# Designing an antibody Fv against a halobacterial output domain

The target was a halobacterial output domain-containing protein from Halobacteria. The starting Fv covered a largely helical site that mixed charged and hydrophobic side chains.

Target: MTSRPSDDFADSIVYLVRTALGDALRSVIYFTPDEFEVLYLRSGLYADDPSRVRSVKEPLVENERLGFSSRETYQDLFGDETTEPDIGEYEYTIRVFSKGFVCRVLVDDHGVIVTTDELDIAEFEAQAVSLRSLLATENRT

Starting Fv: VH: QVQLQQWGAGLLKPSETLSLTCAVYGGSVSSSFWSWIRQPPGKGLEWIGEILPNGFAFYNPSLKSRVTMSVDTSKNQFSLKVSSVTAADTAVYFCARGGPPRESIAVWGKGTTVTVSS VL: QSVLTQPPSASGTPGQRVSISCSGSSSNIGSDGVWWYQQLPGTAPKLLIFKDNKRPSGVPDRFSGSKSGTSASLAISGLRSEDEADYYCAADDYKEKAGVFGTGTKVTVL

Predicted structure:
């Protein structure tokens, strides 16, 4: 089960995001280029049907997988022997919708998606640092 | 506005299982995070655990092997069990609404005194 | 097993300002919000401050909170006799996956 995160890592991710989001938290998804796992889902969604949950979340995960390759696109545009200053490393993405947010954090070939009804963007910056730290640790194992 | 009523056996012998229940009024047990906290006589507060709306539970690492929390949606209640009690488990036990960082959401029960005899 | 450290006591006369410190770590105060609770003798704790510096409805503005790095502080200005109580900070520790309370501070009004 090479794509499944450890229970300790999964629990740490869920615990971390719940403190910022509480009842606003919709879902937490761990993903790699090849697989994904739903770590948290708000109670009662999709009539608790696991196969329906996967089919609904799969297009979301596929869209967010593009983040793995887009980091290289930005590296090619800046700081490479061009006259433009380097833009630095990817840190996180927040997609803003009228009634919610989709957040993504990537480290190497691992990612986390957080979906939520509400988000304090300044607070999420701190959470994203912690999420990247947890992802980096899981990759080394 | 949410109110909490709690109950359970107050006197136990060593090795018995502590069982406490908290009823939720003015809200749904499925819509918030719920916590248990205890306070030994003359001592500070100790977080025991919390249960999330989807049934996930997180426990104080020092108690995790002996603690179980649960939710009963049909009765709108949540519960705590602590197995293999000793005198060190003597305390006032509080149920509480844990939850998102919104003001006025944190609500505490009045407490249940639990004594573990010798 | 994480502990938030507070002084065991603090005191002042009516009208004075009293501050209570709360010291934690990068996995709790350093990464998350800090809550403060007041516990009057014989009662359940009551929320005073949430997410560092925010007051619930009904809490007087003479109670204020702040946070810097891995430390937090509660200030009580215009101290009154009814403020004599125990005060606890609290935070979530994401590495322990647990909530943690401070050691508690008894405030005495002289």
């Amino acid at each position: 089960m090479t794509s499944r995160p450890s229970d300790d890592f999964a629990d740490s991710i869920v615990y971390l995001v719940r403190t910022a989001l509480g009842d606003a938290l919709r879902s937490v998804i761990y993903f790699t280029p090849d697989e994904f796992e739903v770590l948290y889902l708000r109670s009662g969604l999709y009539a608790d049907d696991p196969s329906r949950v996967r089919s609904v979340k799969e297009p979301l995960v596929e869209n967010e997988r593009l983040g793995f390759s887009s980091r290289e696109t930005y590296q090619d545009l800046f700081g490479d022997e061009t006259t433009e200053p380097d833009i630095g490393e990817y840190e996180y993405t927040i997609r803003v919708f009228s009634k919610g947010f989709v957040c993504r954090v990537l480290v190497d070939d691992h990612g986390v998606i957080v979906t939520t009804d509400e988000l304090d963007i300044a607070e999420f910056e701190a959470q994203a640092v912690s999420l990247r730290s947890l992802l980096a640790t899981e990759n080394r194992t | 506005q949410v109110q909490l009523q709690q109950w359970g056996a107050g006197l136990l012998k060593p090795s018995e299982t502590l069982s406490l229940t908290c009823a939720v009024y003015g809200g749904s047990v499925s819509s918030s995070f719920w916590s248990w906290i205890r306070q030994p006589p003359g001592k500070g507060l100790e977080w025991i655990g919390e249960i999330l709306p989807n049934g996930f539970a997180f426990y104080n690492p020092s108690l995790k092997s002996r603690v179980t929390m649960s939710v009963d949606t049909s009765k709108n209640q949540f519960s705590l069990k602590v197995s293999s009690v000793t005198a060190a488990d003597t305390a006032v036990y509080f149920c509480a609404r844990g939850g998102p960082p919104r003001e006025s959401i944190a609500v505490w029960g009045k407490g249940t005194t639990v004594t573990v005899s010798s | 097993q994480s502990v938030l450290t507070q002084p065991p006591s603090a005191s002042g006369t009516p009208g004075q300002r009293v501050s209570i410190s709360c010291s934690g770590s990068s996995s709790n105060i350093g990464s998350d919000g800090v809550w403060w609770y007041q516990q009057l003798p014989g009662t359940a704790p009551k929320l005073l401050i949430f997410k560092d510096n925010k007051r619930p409805s009904g809490v007087p503005d003479r109670f204020s909170g702040s946070k810097s790095g891995t430390s937090a502080s509660l200030a009580i200005s215009g101290l009154r006799s009814e403020d004599e109580a125990d005060y606890y900070c609290a935070a979530d520790d994401y590495k322990e996956k647990a909530g943690v309370f401070g050691t508690g501070t008894k405030v005495t009004v002289l």

Numbering is sequential along each chain; binder residues are marked VH or VL, and unmarked residues belong to the target. All structures and binding outcomes were computed, and none was tested experimentally.

## Mutant 1

VH isoleucine 105 went to aspartate, VL lysine 97 to proline and VL alanine 98 to glutamine. The isoleucine had no stable contact, and the alanine's backbone hydrogen-bonded to Tyr15. The lysine salt-bridged Asp8, hydrogen-bonded to Ser12 and lay against Asp11, Ser12 and Tyr15.

In the prediction, the set seemed binding-neutral, so the start remained the running best. VL Pro97 kept the packing but lost both polar links, while VL Gln98 kept the backbone bond. A new bond from the VL Lys95 backbone to Ser12 may have compensated.

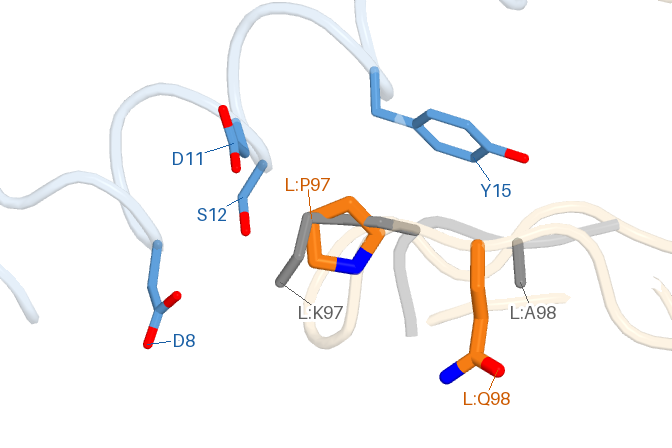
VL lysine 97 to proline and alanine 98 to glutamine near Asp8, Ser12 and Tyr15, with old side chains gray, new ones orange and target residues blue. These views use one predicted model apiece and draw its polar contacts as dashes; the text goes by what most predictions agree on, which may be fewer bonds.

## Mutant 2

VL glycine 33, without lasting contacts, became phenylalanine, and VL lysine 97, Asp8's partner, became proline. As modelled, this mutant probably bound far less strongly, and it was dropped. No reliable pose emerged to show which replacement was responsible.

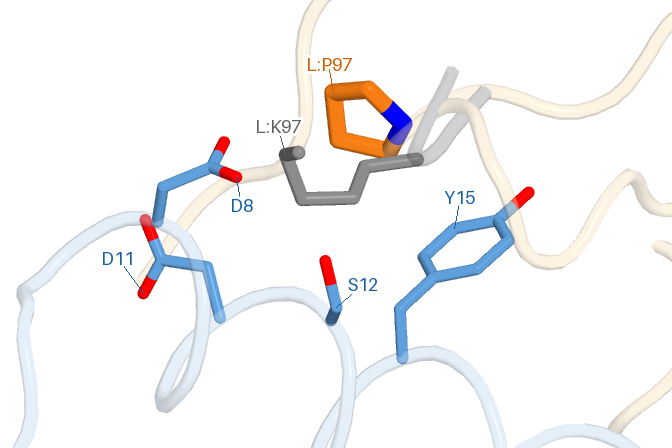
VL lysine 97 to proline beside Asp8, Asp11, Ser12 and Tyr15.

## Mutant 3

The replacements were VH arginine 102 to asparagine, VL glycine 33 to phenylalanine and VL aspartate 93 to leucine. The arginine had salt-bridged Glu118, the glycine had no regular partner, and the aspartate grazed Tyr15.

Next to the running best, this mutant was predicted to bind better, and it took over. VL Phe33 packed against Thr19, Ala20 and Glu123, VH Asn102 gave up the bridge, and VL Leu93 still grazed Tyr15. Asp23 gained a hydrogen bond from VH Ser32 and a salt bridge from VH Arg97, though some VH packing disappeared. The ring plausibly filled space that glycine left empty, but its contribution was not isolated here.

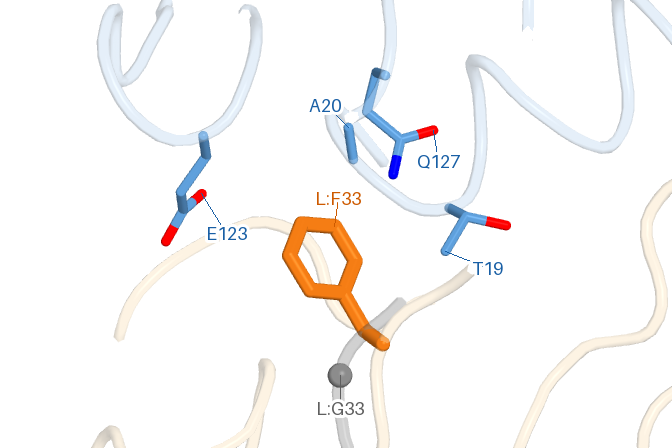
VL glycine 33 to phenylalanine beside Thr19, Ala20, Glu123 and Gln127.

## Mutant 4

VH proline 100, which rested on Thr19, became glycine. According to the prediction, binding was far worse, so proline stayed. The glycine only brushed Gly22, and the VL Ser31 backbone lost its bond to Ser130. In this setting, proline's ring probably supplied both packing and loop stiffness.

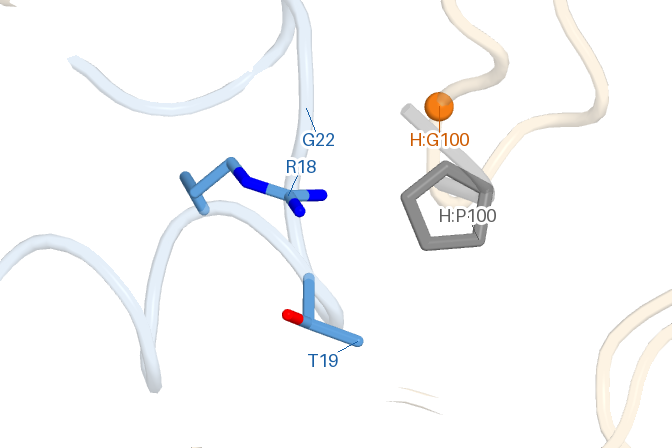
VH proline 100 to glycine near Arg18, Thr19 and Gly22.

## Mutant 5

VH phenylalanine 33 went to arginine and VL aspartate 32 to lysine. The phenylalanine had covered Arg18 and Gly22, its backbone bonding to Asp23; the aspartate touched Thr19 and hydrogen-bonded to Gln127.

The pair greatly weakened the predicted interaction and was rejected. The Fv could not be placed confidently. Added positive charge near Arg18 was one possible cause.

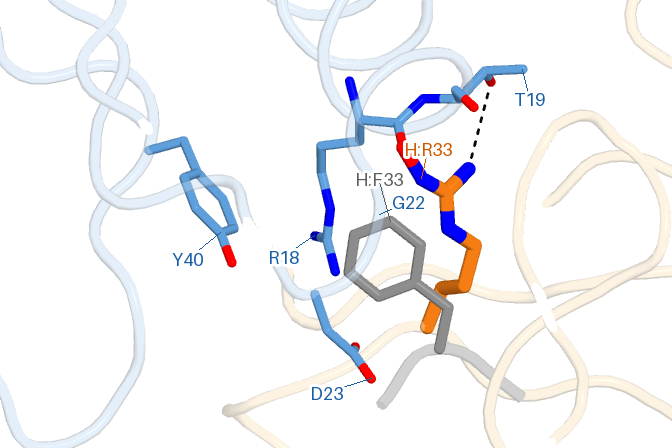
VH phenylalanine 33 to arginine near Arg18, Gly22 and Asp23.

## Mutant 6

VL tyrosine 94 became serine. It had packed against Leu16, Ser130 and Leu134, with a backbone bond to Ser12.

This seemed to hurt predicted binding badly and was discarded. Serine held no stable contact, the pose shifted, and VL hydrogen bonds to Ser130 and Gln127 vanished. A small polar side chain apparently could not replace a ring spanning two leucines.

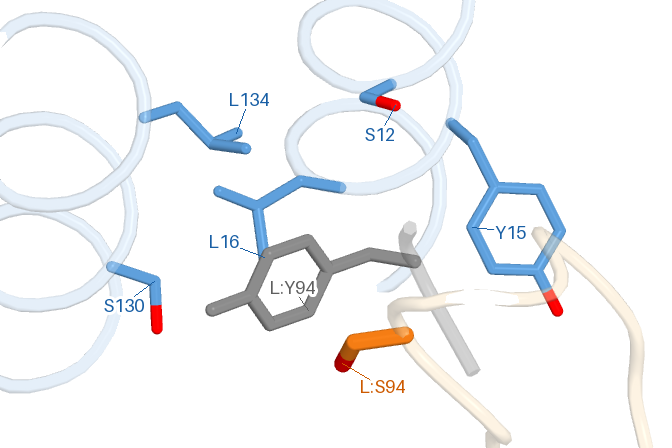
VL tyrosine 94 to serine beside Leu16, Ser130 and Leu134.

## Mutant 7

In VH, phenylalanine 33 (on Arg18, Gly22 and Asp23) went to aspartate, asparagine 54 (on Tyr40) to phenylalanine, and proline 101 (on Gly22) to leucine. VL aspartate 92, which bridged to Arg18, hydrogen-bonded to Tyr15 and touched Thr19, became threonine.

This mutant was expected to bind much less strongly and was set aside. It had no dependable pose. Altering two partners of Arg18 may have mattered, though no replacement was tested separately.

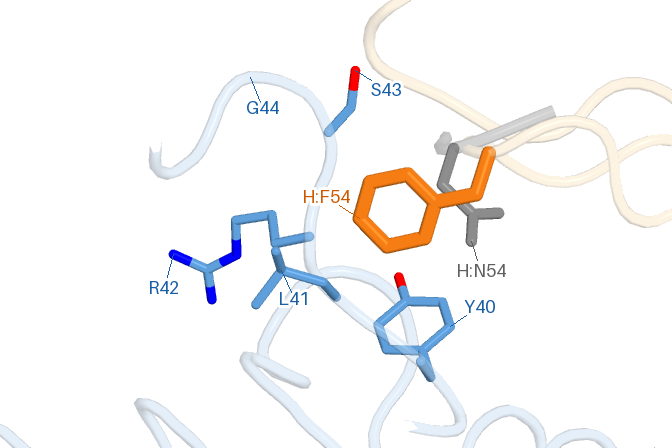
VH asparagine 54 to phenylalanine near Tyr40 and Ser43.

## Mutant 8

VH serine 32, bonded to Asp23, became isoleucine. In VL, aspartate 32 (on Thr19 and Gln127) went to arginine, lysine 54 (bridging Asp120 and Glu123) to asparagine, and aspartate 92 (on Tyr15, Arg18 and Thr19) to glycine.

Next to the running best, modelled binding was far worse, and nothing was kept. No trustworthy complex formed, perhaps because several complementary charges went at once.

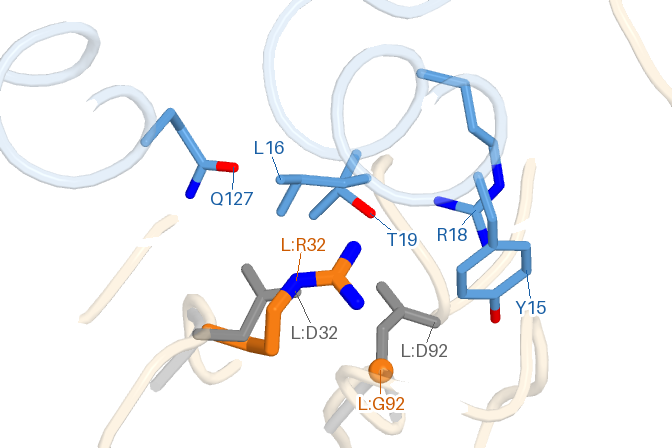
VL aspartate 32 to arginine and aspartate 92 to glycine near Tyr15, Arg18, Thr19 and Gln127.

## Mutant 9

VH phenylalanine 56, lying on Val14, became leucine, and VL alanine 98, backbone-bonded to Tyr15, became glutamine. According to the prediction, this mutant bound better, and it became the running best.

VH Leu56 only skimmed Asp11 and Val14, and VL Gln98 kept the backbone bond. VL Lys97 regained a hydrogen bond to Ser12, while VL Asp32 lost one to Gln127. These exchanges did not clearly explain the gain.

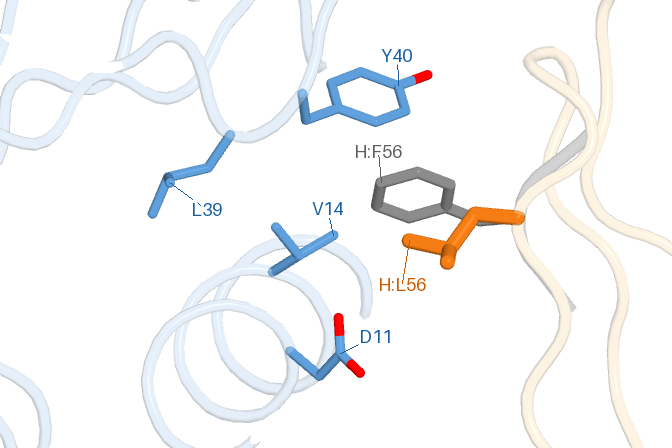
VH phenylalanine 56 to leucine near Asp11, Val14 and Tyr40.

## Mutant 10

VH alanine 57 went to lysine, VH proline 100 to glycine, VH glutamate 103 to alanine and VL glycine 30 to aspartate. Only the proline had even a faint contact, with Asp23.

Together they strengthened the computed interaction and were carried forward. VH Ala103 met Leu21, VH Gly100 brushed Asp23, and the other two stayed unengaged. Elsewhere, VH Leu56 settled on Val14, VL Trp35 reached Thr19 and VL Asp32 bonded to Ser130, while VL Lys95 left Leu134.

Alanine may have suited hydrophobic Leu21 better than a charged side chain did. Glycine, costly in mutant 4, was perhaps tolerated because the proline had already left Thr19.

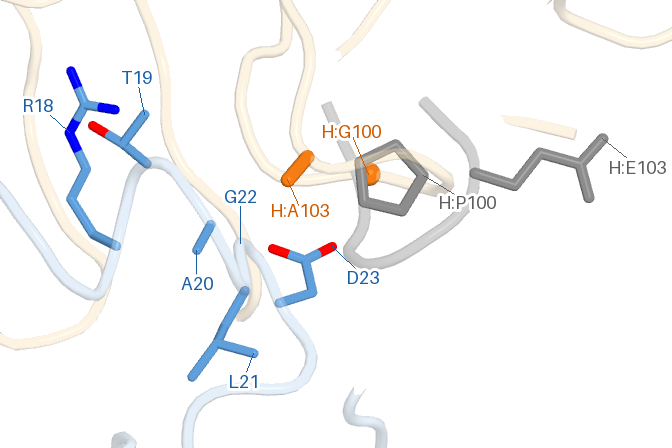
VH glutamate 103 to alanine and proline 100 to glycine near Thr19, Leu21 and Asp23.

## Mutant 11

VL lysine 97, still engaging Asp8, Asp11, Ser12 and Tyr15, became proline. On its own, this seemed to hurt modelled binding severely, so lysine stayed. There was no convincing pose. Lost polar links or a constrained backbone could have been responsible, although mutant 1 showed that the cost depended on the surrounding sequence.

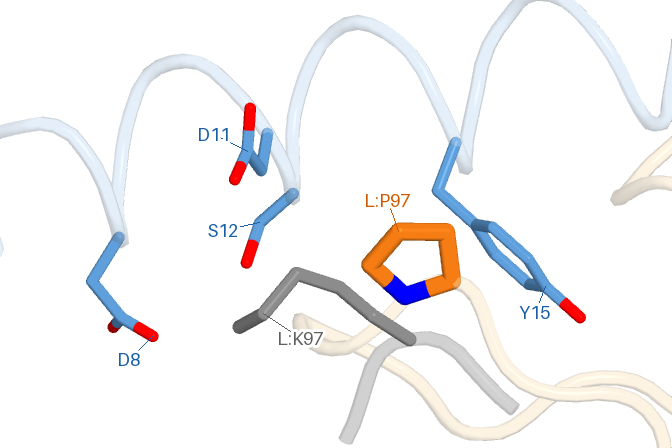
VL lysine 97 to proline near Asp8, Asp11, Ser12 and Tyr15.

## Mutant 12

VL serine 31, by now without a persistent contact, became phenylalanine. The mutant was predicted to bind more strongly and became the running best. The ring found no steady partner either, so contacts left the gain unexplained.

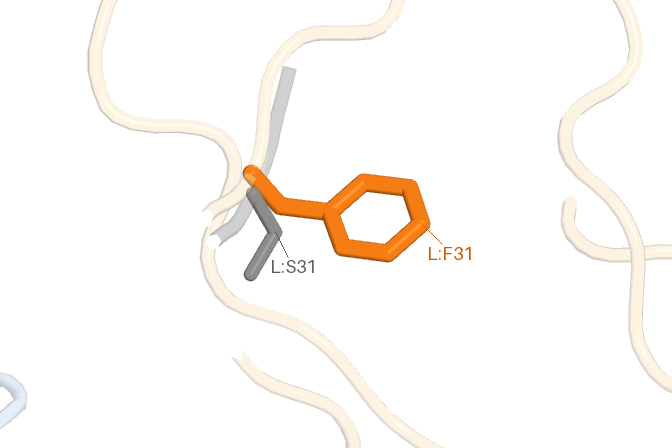
VL serine 31 to phenylalanine, with no target residue close enough to draw.

## Mutant 13

VL phenylalanine 33, resting on Glu123 and Gln127, returned to glycine. Next to the running best, predicted binding was far worse, and phenylalanine was retained.

Glycine held no contact, VL Asp32 lost Ser130 and VL Lys51 lost Ala20. New packing of VH Ala103 on Thr19 and VL Phe31 on Ser130 did not compensate. This reversal isolated the ring's value, which probably lay in covering the target and supporting neighbouring contacts.

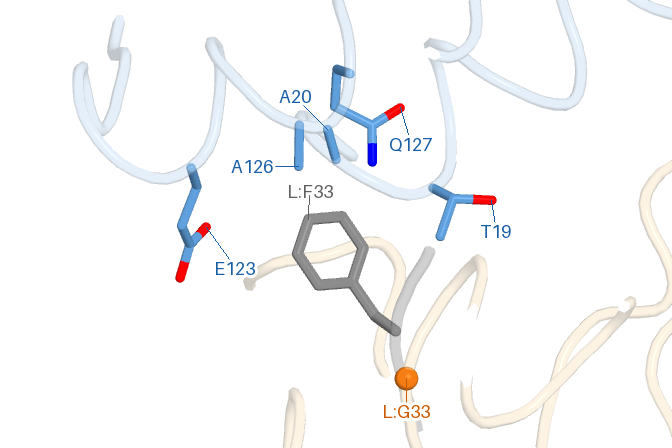
VL phenylalanine 33 to glycine beside Ala20, Glu123 and Gln127.

## Mutant 14

VH leucine 56, on Val14, became tryptophan. In VL, aspartate 32 (bonded to Ser130) and lysine 97 (bridged to Asp8) both went to tyrosine, and glycine 99 (backbone-bonded to Tyr15) to isoleucine.

According to the prediction, binding fell sharply, and the set was dropped. No credible pose remained. Four bulkier side chains may have crowded the interface while removing useful charges.

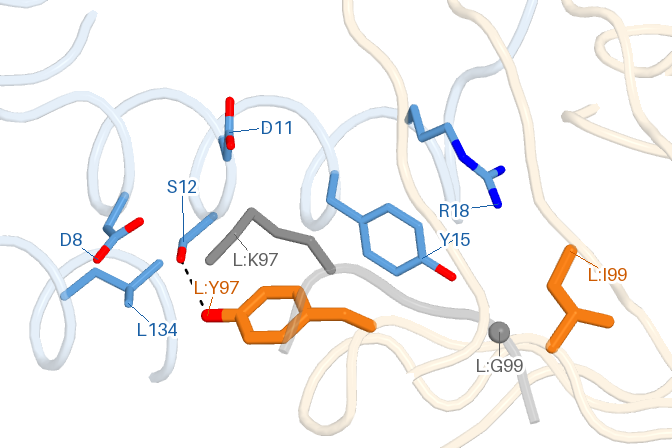
VL lysine 97 to tyrosine and glycine 99 to isoleucine near Asp8, Tyr15 and Arg18.

## Mutant 15

VH proline 53, grazing Tyr40 and Ser43, became alanine. VH glycine 99, bonded backbone to backbone with Asp23, became proline, and VL phenylalanine 33, on Glu123 and Gln127, became tyrosine.

The combination weakened the modelled interaction and was not kept. VL Tyr33 touched Ala20 and hydrogen-bonded to Gln127, VH Ala53 disengaged, and VL Lys51 lost its packing on Glu123. VH Pro99 merely brushed Gly22. Proline lacks a backbone NH, which might explain the missing Asp23 bond, but the three effects were not separated.

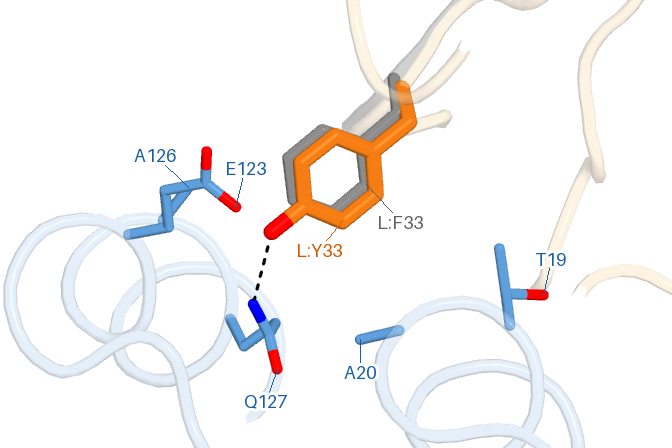
VL phenylalanine 33 to tyrosine beside Ala20, Glu123 and Gln127.

## Mutant 16

VH serine 30, in glancing contact with Ser43, became aspartate. This seemed neutral for predicted binding, and serine stayed. Aspartate touched Ser43 just as lightly, suggesting a peripheral position.

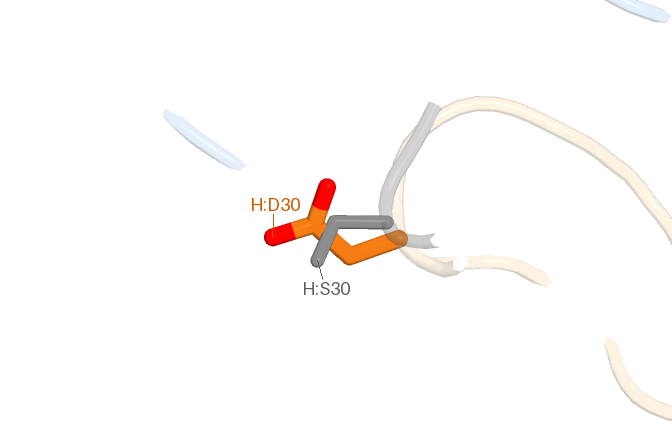
VH serine 30 to aspartate, with no target residue close enough to draw.

## The final design and what the predictions favoured

Mutant 12 was the overall best, with a confidently modelled interface and far better predicted binding than the start. It carried the replacements from mutants 3, 9, 10 and 12.

Final Fv: VH: QVQLQQWGAGLLKPSETLSLTCAVYGGSVSSSFWSWIRQPPGKGLEWIGEILPNGLKFYNPSLKSRVTMSVDTSKNQFSLKVSSVTAADTAVYFCARGGGPNASIAVWGKGTTVTVSS VL: QSVLTQPPSASGTPGQRVSISCSGSSSNIDFDFVWWYQQLPGTAPKLLIFKDNKRPSGVPDRFSGSKSGTSASLAISGLRSEDEADYYCAADLYKEKQGVFGTGTKVTVL

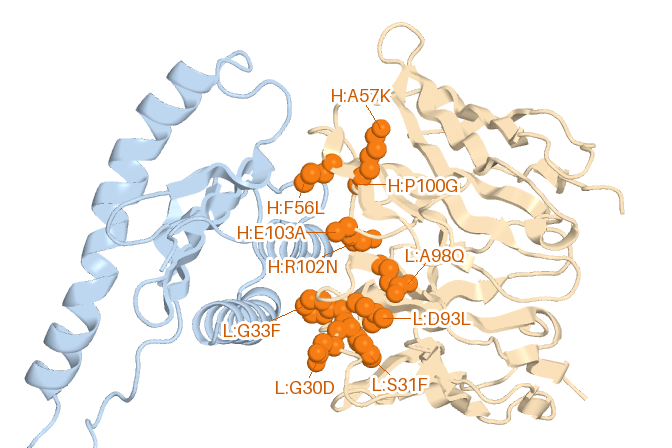
The final complex, with the target pale blue, the binder pale orange and side chains that differ from the start as orange spheres.

The predictions favoured aromatic rings at VL 94, against Leu16 and Leu134, and at VL 33, against Glu123 and Gln127, plus lysine at VL 97 facing Asp8. Single replacements supported all three, as well as phenylalanine at VL 31, whose role was unclear.

Contacts and combined replacements also pointed to complementary charges: VL Asp92 and VH Glu50 for Arg18, VH Arg97 for Asp23, and VL Lys51 and Lys54 for the acidic Asp120 and Glu123 patch. They suggested keeping VH Phe33 over Arg18, with small residues at VH 99 and 103.

The predictions argued against shrinking the rings at VL 33 and 94 and, less directly, against charge at VH 33, large or basic residues at VL 32, and losing the acid at VL 92. Proline at VL 97 and glycine at VH 100 were risky, each tolerated only alongside certain other replacements.